Mutations in a minibinder against a Slackia dinitrogenase iron-molybdenum cofactor protein

The binder covers a surface formed by two helical stretches and the neighbouring loops, which are rich in glycine and histidine. The helices offer small hydrophobic side chains beside a cluster of charged ones, while the loops expose backbone for hydrogen bonding. The target is a dinitrogenase iron-molybdenum cofactor protein from Slackia, possibly a single domain of it. All structures and outcomes here are model predictions, and none has been checked by experiment.

Target sequence: MTETIAIPYDNGNIDQHFGHAAQYKIYDVENGAITASRVIEDEGEGHARKIATMLGLGVTTVICGGIGMPAIEGMQKKDVEIYTSISGDADEAVKKYLSGDLPHIIKGHTHGAGGCHHEH

Starting binder, 84 residues: DYNLYGLDLSNTTVEYEGEEITLTTISKTVDEVYDSDYDEYVERHRFLARDENGDLFELTVFVFKDENGEYSKDNMLILAERIQ

Here is the predicted structure of the unmutated complex.
Amino acid sequence: MTETIAIPYDNGNIDQHFGHAAQYKIYDVENGAITASRVIEDEGEGHARKIATMLGLGVTTVICGGIGMPAIEGMQKKDVEIYTSISGDADEAVKKYLSGDLPHIIKGHTHGAGGCHHEH
Amino acid sequence: DYNLYGLDLSNTTVEYEGEEITLTTISKTVDEVYDSDYDEYVERHRFLARDENGDLFELTVFVFKDENGEYSKDNMLILAERIQ
Repeated sequence: MTETIAIPYDNGNIDQHFGHAAQYKIYDVENGAITASRVIEDEGEGHARKIATMLGLGVTTVICGGIGMPAIEGMQKKDVEIYTSISGDADEAVKKYLSGDLPHIIKGHTHGAGGCHHEH
Repeated sequence: DYNLYGLDLSNTTVEYEGEEITLTTISKTVDEVYDSDYDEYVERHRFLARDENGDLFELTVFVFKDENGEYSKDNMLILAERIQ
């Protein structure tokens, strides 16, 4: 079973703003194991363009920090699984995802929200 | 009126499952959605439409603001979903 995971990326870490990320790290996964990864540049702006890029790369799963509701709806309608509110090292997040230890939170962040978020 | 910032959505061609389909709009609704990527509200337009075979679709259009704070047809996310 193959998967392709995309993470908005900033120098080793998950970029906390999906719509503004200049880079994404793409992981190819086969039978639950990472077989390759690469960092791509995304020079343009706009949700439609970013979503189209992810779909064109065959992305099946996005792991991100903060993300706007239109992007969440777009990913869901294109059957891309999404994990939100994740921070820290991108490679570690993928490992947690593959081991079943990554919290599955799907929500867009609101300005001034004071919720307590627990991360591994 | 199905004109959206200069884009006429009364009868339009969109991509669905890797193919182009032509949709004829029947009705629409509009609301606003908070977009945390840009810390602003954006418009969400939902169009009920039929394709050439009479199959029912929902066309969801998000309209975003440009760098000058103005909505334009060049800043849209268009999503088609078959509902019948």

At the start, binder Phe62, Phe64, Leu77 and Leu79 lie against the target helices. Binder Arg44 and Arg46 pair with target Glu73, and binder Asp37 hydrogen-bonds to the backbone of target Phe18, Gly19 and Gly68. Each variant is made from, and compared with, the best design so far, called the template. Mutations are carried forward only when a variant becomes the template.

Variant 1. Binder Leu79 to Ile alters a strand 5 residue that rests on target Glu73, Gly74 and Lys77. The variant comes out behind in the prediction. Ile79 keeps Gly74 and Lys77 but exchanges Glu73 for target Lys78. Branching closer to the backbone probably fits this helix face less well than the shape of leucine.

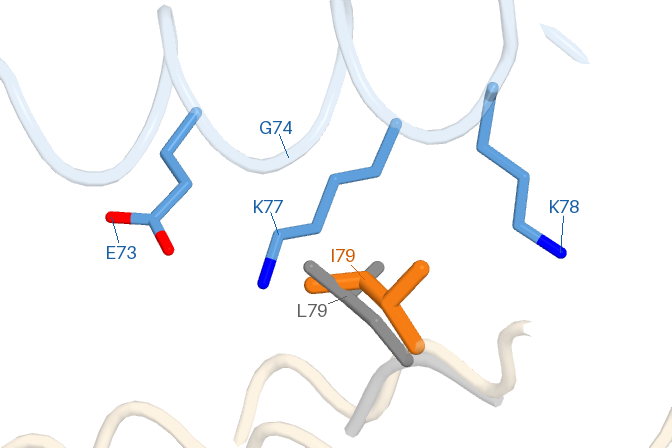
Leu79 to Ile beside target Glu73, Gly74, Lys77 and Lys78, with the old side chain in gray, the new one in orange and target residues in blue. Dashes in these pictures mark polar contacts in a single prediction; the description keeps to bonds found in a majority of the models.

Variant 2. Binder Leu79 to Tyr replaces the same leucine over target Glu73, Gly74 and Lys77. The prediction puts it far behind, and the binder cannot be placed reliably. A glycine lets a partner approach a helix closely, so there may be too little room for an aromatic ring.

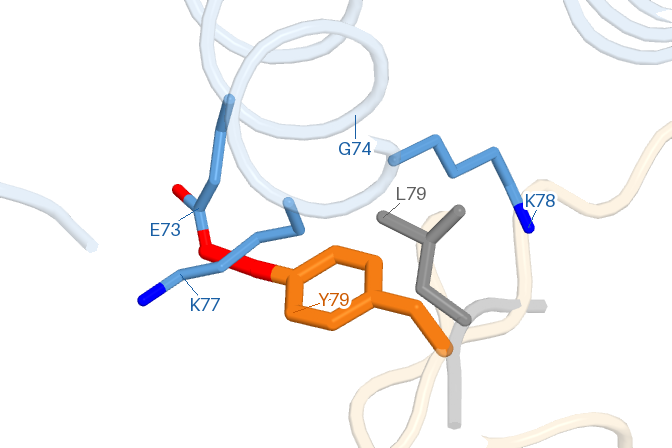
Leu79 to Tyr, with target Glu73, Gly74, Lys77 and Lys78.

Variant 3. Binder Asn75 to Asp changes a loop residue with no lasting hold on the target. This variant comes out ahead and becomes the template. Asp75 sits against target Gly46 and His47, hydrogen-bonding to the His47 side chain and to the backbone of His47 and Ala48. These residues begin a helix, where free backbone NH groups welcome a negative charge. That likely outweighs losses elsewhere, including the hydrogen bond from binder Thr60 to target Lys77.

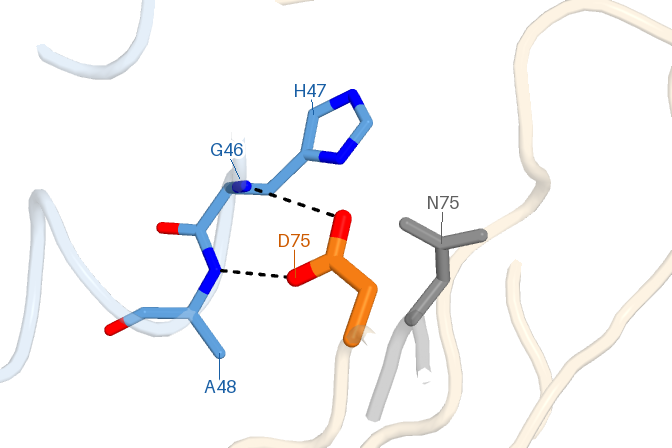
Asn75 to Asp, with target Gly46, His47 and Ala48.

Variant 4. Binder Ile26 to Thr affects a strand 2 residue that makes no regular target contact. It falls behind the template. Thr26 does not engage the target either, so contacts offer no explanation. A smaller, more polar side chain may weaken the binder's own packing.

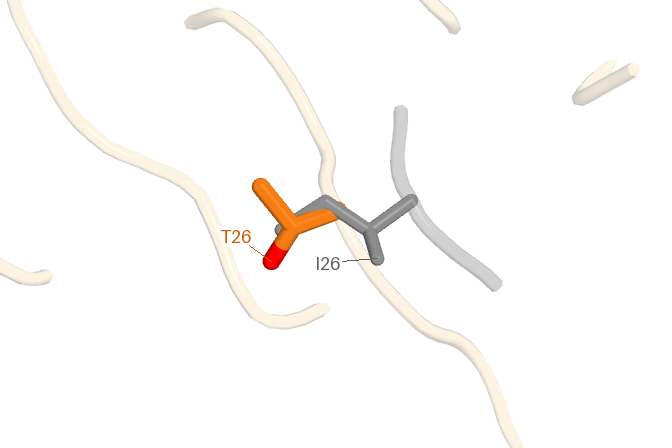
Ile26 to Thr, with no target residue near enough to show.

Variant 5. Binder Glu40 to Asp and Phe64 to Tyr are made together. Glu40, in strand 3, grazes target His47, while Phe64, in a loop, covers target His47, Ala48 and Pro70. The pair comes out about level, and the template stays. Tyr64 keeps the same partners, and Asp40 has none. The added hydroxyl seems tolerated, although the mutations could be offsetting each other.

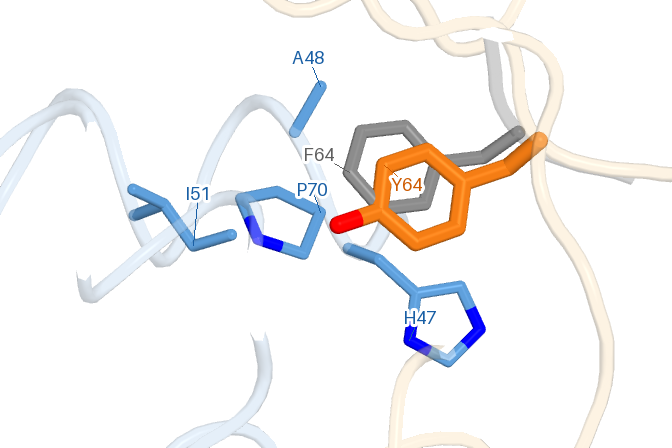
Phe64 to Tyr, with target His47, Ala48, Ile51 and Pro70.

Variant 6. Binder Asp35 to Gln lengthens and neutralises a strand 2 side chain lying against target Pro70. In the prediction it ends up behind. Gln35 meets target His111, with a hydrogen bond between their backbones, and the binder shifts. Binder Ser36 loses its hydrogen bond to the backbone of target Ile67, and binder Asp37 loses those to Phe18 and Gly19. The new contact apparently fails to make up for unseating this loop.

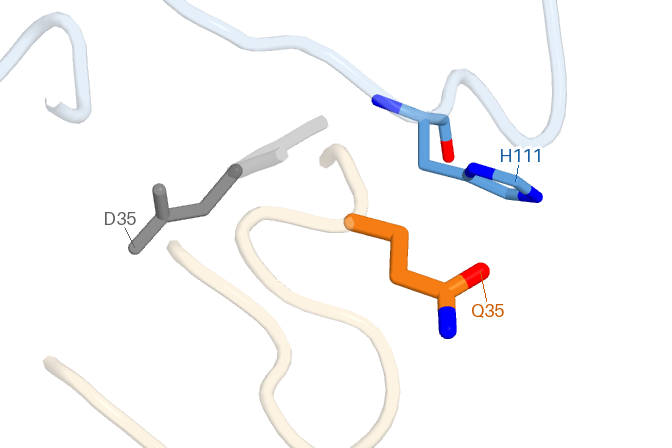
Asp35 to Gln near target His111, with the old binder overlaid on the new pose.

Variant 7. Binder Asp1 to Ser changes the first residue of the chain, which has no stable target partner. The prediction is essentially unchanged, and the mutation is not kept. Ser1 also stays off the target, suggesting that this charge matters little.

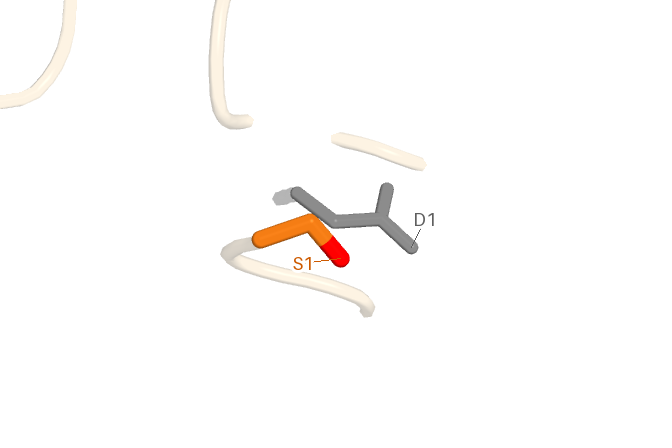
Asp1 to Ser, with no target residue close enough to draw.

Variant 8. Binder Leu77 to Phe enlarges a strand 5 residue that touches target Ala48, Ile51 and Pro70. The variant comes out behind. The ring retains Ala48 and Ile51 and reaches target Leu55 and Gly74, but leaves Pro70. Leucine may simply sit better between the helices, so that wider reach brings no benefit.

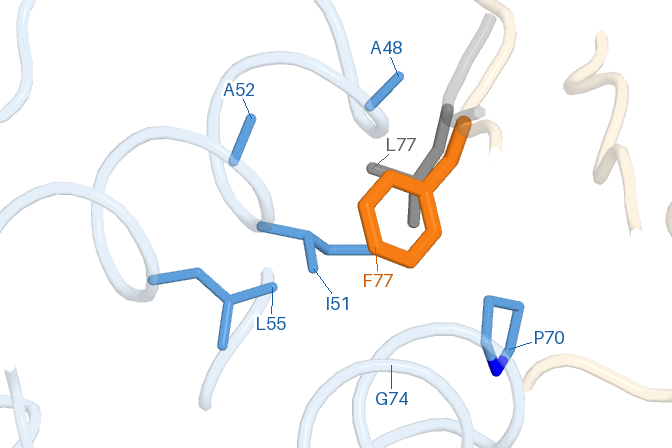
Leu77 to Phe among target Ala48, Ile51, Ala52, Leu55, Pro70 and Gly74.

Variant 9. Binder Tyr34 to Val removes a strand 2 ring that, in this template, only brushes target Met69. The prediction places it behind. Val34 has no consistent target contact, and the binder moves: its Asp35 leaves target Pro70 for His111, while its Ser36 and Asp37 lose hydrogen bonds to the target backbone. The tyrosine may help position the following loop despite touching little itself.

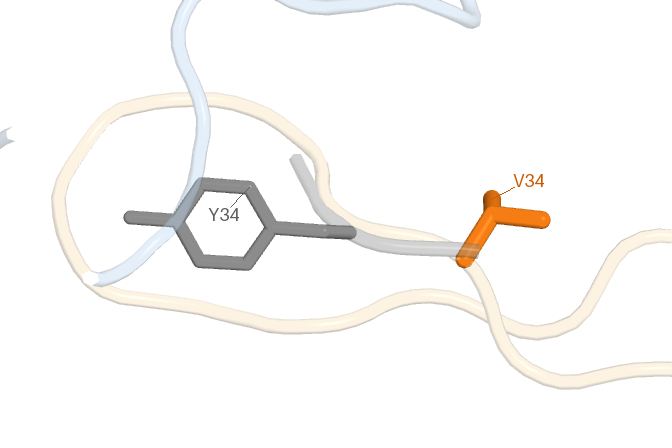
Tyr34 to Val, with the old binder overlaid on the new pose and no target residue within drawing range.

Variant 10. Binder Glu40 to Met replaces the strand 3 acid that skims target His47. It comes out ahead, and Met40 joins Asp75 in the template. The methionine lies against His47, plausibly because a flexible, uncharged chain can settle on the ring. Binder Phe64 also gains target Ile51, and binder Asp37 gains contacts with Phe18 and His20, although binder Ser36 loses its hydrogen bond to Ile67.

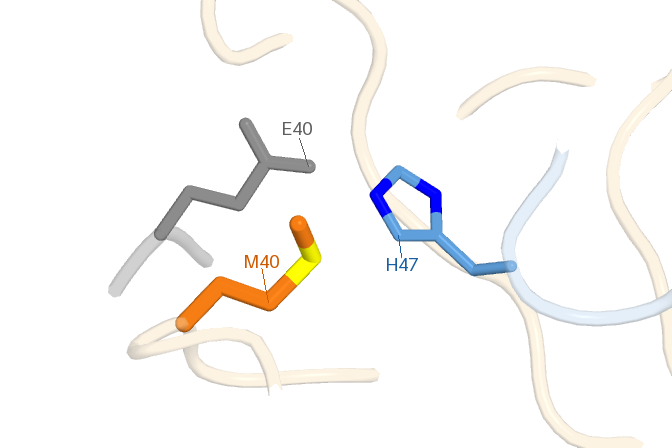
Glu40 to Met, with target His47.

Variant 11. Binder Ile26 to Thr is made on the Met40 template, where the isoleucine still has no settled target contact. Again the variant trails in the prediction. Thr26 remains off the interface, while binder Glu15 gains a salt bridge to target Lys78 and binder Phe64 loses Ile51. These indirect changes do not clearly account for the result.

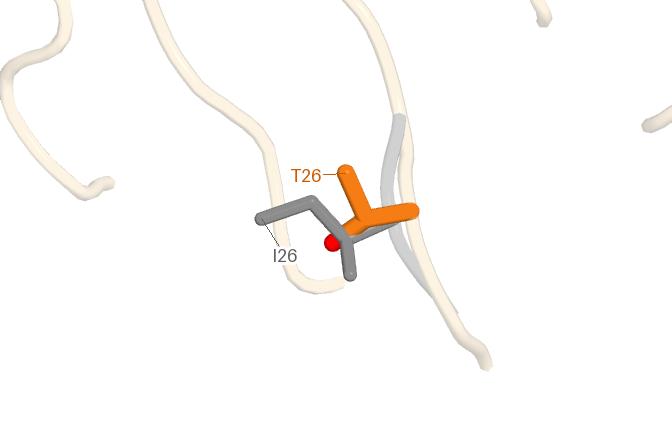
Ile26 to Thr, with the old binder overlaid on the new pose and no target residue near enough to show.

Variant 12. Binder Met76 to Leu changes a strand 5 residue in only glancing contact with target Ala48. This one comes out far behind. Leu76 touches Ala48 just as lightly, but binder Tyr38 loses target Gly19 and binder Met40 loses His47, while some other contacts form. The local contact does not explain so large a drop. Methionine may support the binder's structure between Asp75 and Leu77.

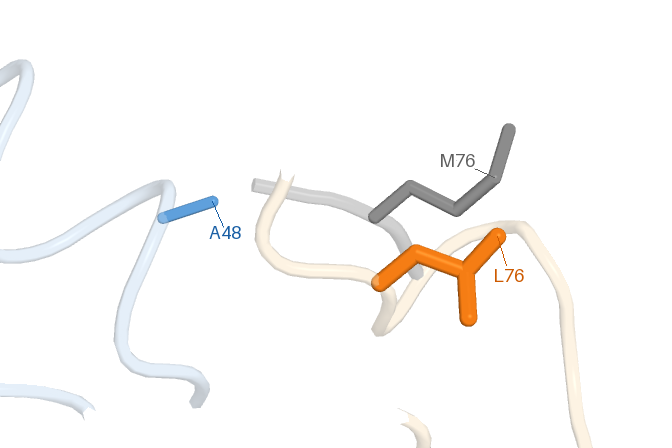
Met76 to Leu, with target Ala48.

Variant 13. Binder Asp35 to Glu is combined with Asp75 to Pro. Asp35 rests on target Pro70, and Asp75 hydrogen-bonds to target His47 and Ala48. The combination lands far behind, with no dependable placement of the binder. Proline cannot reproduce the carboxylate's hydrogen bonds, and glutamate may be too long beside Pro70, but their effects cannot be separated here.

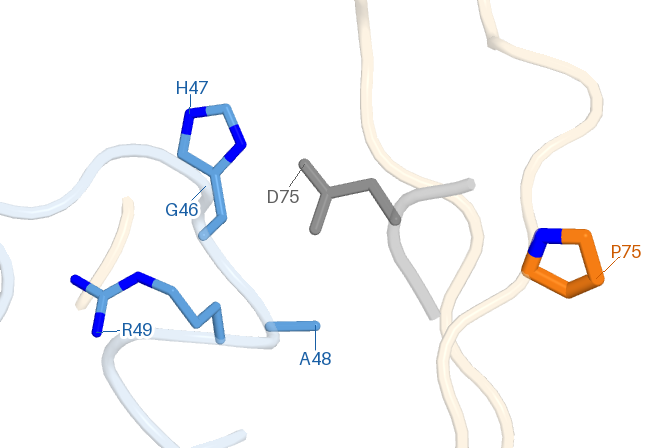
Asp75 to Pro near target Gly46, His47, Ala48 and Arg49, with the variant overlaid on the earlier design's pose.

Variant 14. Binder Tyr38 to Ser is combined with Ile78 to Met. Tyr38, in a loop, touches target Gly19, His20 and His47 and hydrogen-bonds to the Gly19 backbone, while Ile78, in strand 5, has no regular target partner. The prediction puts the pair ahead, and both mutations enter the template. Ser38 touches only His47, Met78 stays off the target, and binder Asp37 regains its packing against target Gly68. A smaller residue may let the loop settle, or methionine may improve the binder's interior, but neither can be credited alone.

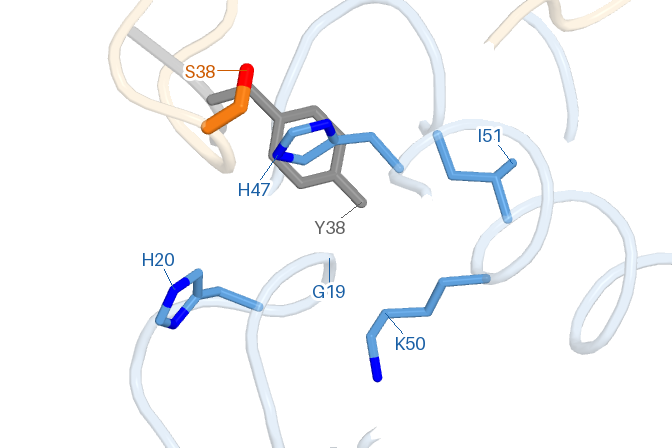
Tyr38 to Ser, with target Gly19, His20, His47, Lys50 and Ile51.

Variant 15. Binder Ile26 to Thr is now made alongside Ser38 and Met78, with the isoleucine still away from the interface. It falls far behind. Thr26 finds no target partner, and binder Glu81 loses its packing against target Lys77. The same direction on three templates suggests that Ile26 serves the binder's fold.

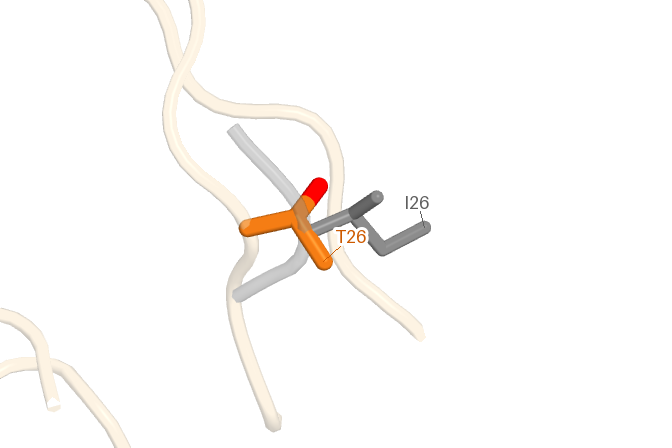
Ile26 to Thr, with no target residue close enough to draw.

Variant 16. Binder Asp35 to Ile puts a branched hydrophobic residue in place of the acid against target Pro70. The variant comes out far behind in the prediction, and no reliable pose emerges. Taken with the glutamine and glutamate variants, this suggests a need for a short polar side chain, even beside a nonpolar proline.

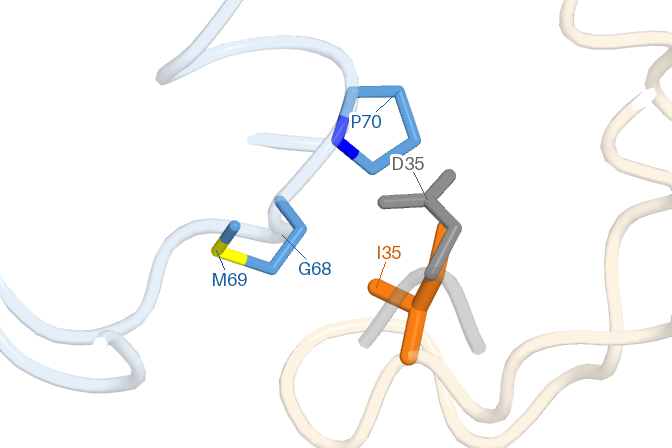
Asp35 to Ile, with target Gly68, Met69 and Pro70.

Variant 17. Binder Glu81 to Asp shortens a strand 5 residue that lies against target Lys77 and forms a salt bridge with it. The result is roughly a tie, so Glu81 stays. Asp81 preserves both interactions, probably because the flexible lysine can reach either acid.

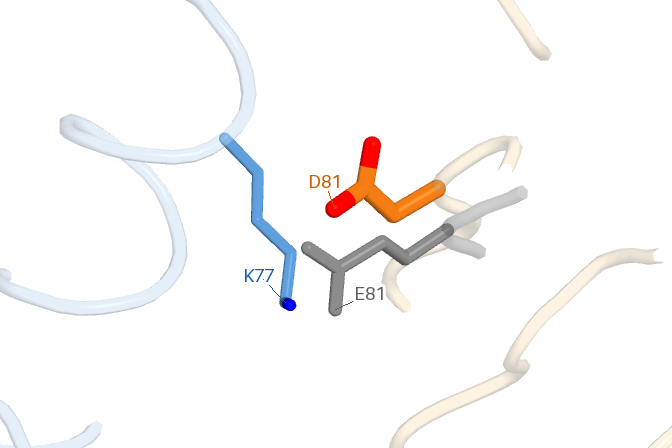
Glu81 to Asp, with target Lys77.

Variant 18. Binder Arg44 to Thr replaces a strand 3 residue salt-bridged to target Glu73. The prediction leaves it far behind. Thr44 does not reach the target, and the pose changes, with binder Asp35 losing Pro70 and binder Asp37 losing its hydrogen bond to Gly68. The long, charged arginine likely helps set the orientation of the whole binder.

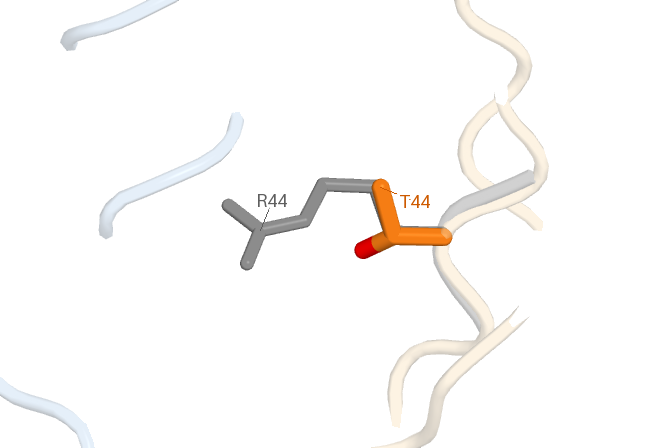
Arg44 to Thr, with the old binder overlaid on the new pose and no target residue near enough to show.

The best design is variant 14, carrying Tyr38 to Ser, Glu40 to Met, Asn75 to Asp and Ile78 to Met. It comes out far ahead of the starting binder, and its interface is predicted with confidence.

Final binder: DYNLYGLDLSNTTVEYEGEEITLTTISKTVDEVYDSDSDMYVERHRFLARDENGDLFELTVFVFKDENGEYSKDDMLMLAERIQ

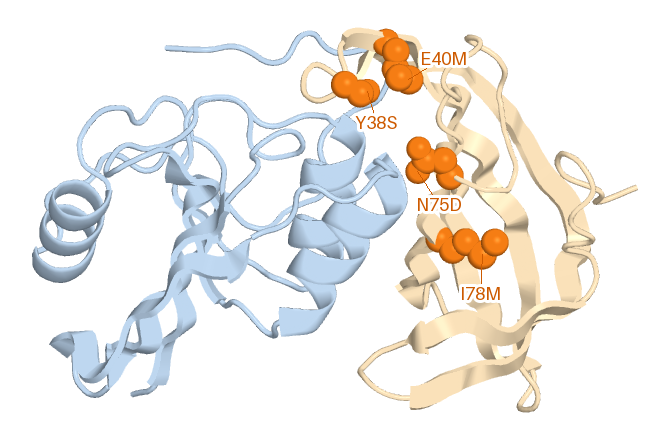
The whole final complex, with the target in pale blue, the binder in pale orange and side chains that differ from the start as orange spheres.

Against this target, the predictions favor a closely fitted hydrophobic centre with polar anchors around it. Binder Phe62, Phe64, Leu77 and Leu79 cover the helical surface around target Ala48, Ile51, Pro70 and Gly74, and binder Val33 meets Met69. Leucine is preferred over the alternatives tried at positions 77 and 79. Exposed target backbone suits aspartate: binder Asp75 caps the helix at His47 and Ala48, and binder Asp37 holds the loops at Phe18, Gly19 and Gly68.

The charged part of the site is met by opposite charges, with binder Arg44 and Arg46 on target Glu73, binder Glu15 on Lys78, and either acid at binder position 81 on Lys77. Near target His47, the predictions prefer methionine to glutamate at binder position 40, although its direct contact does not persist in the final model. Binder Ser38 and Met78 are supported only as a pair.

The predictions disfavor aromatic rings at binder positions 77 and 79, replacement of Asp35, and loss of the Arg44 salt bridge. They also favor keeping binder Ile26, Tyr34 and Met76, which touch the target little or not at all but may hold the contacting residues in place.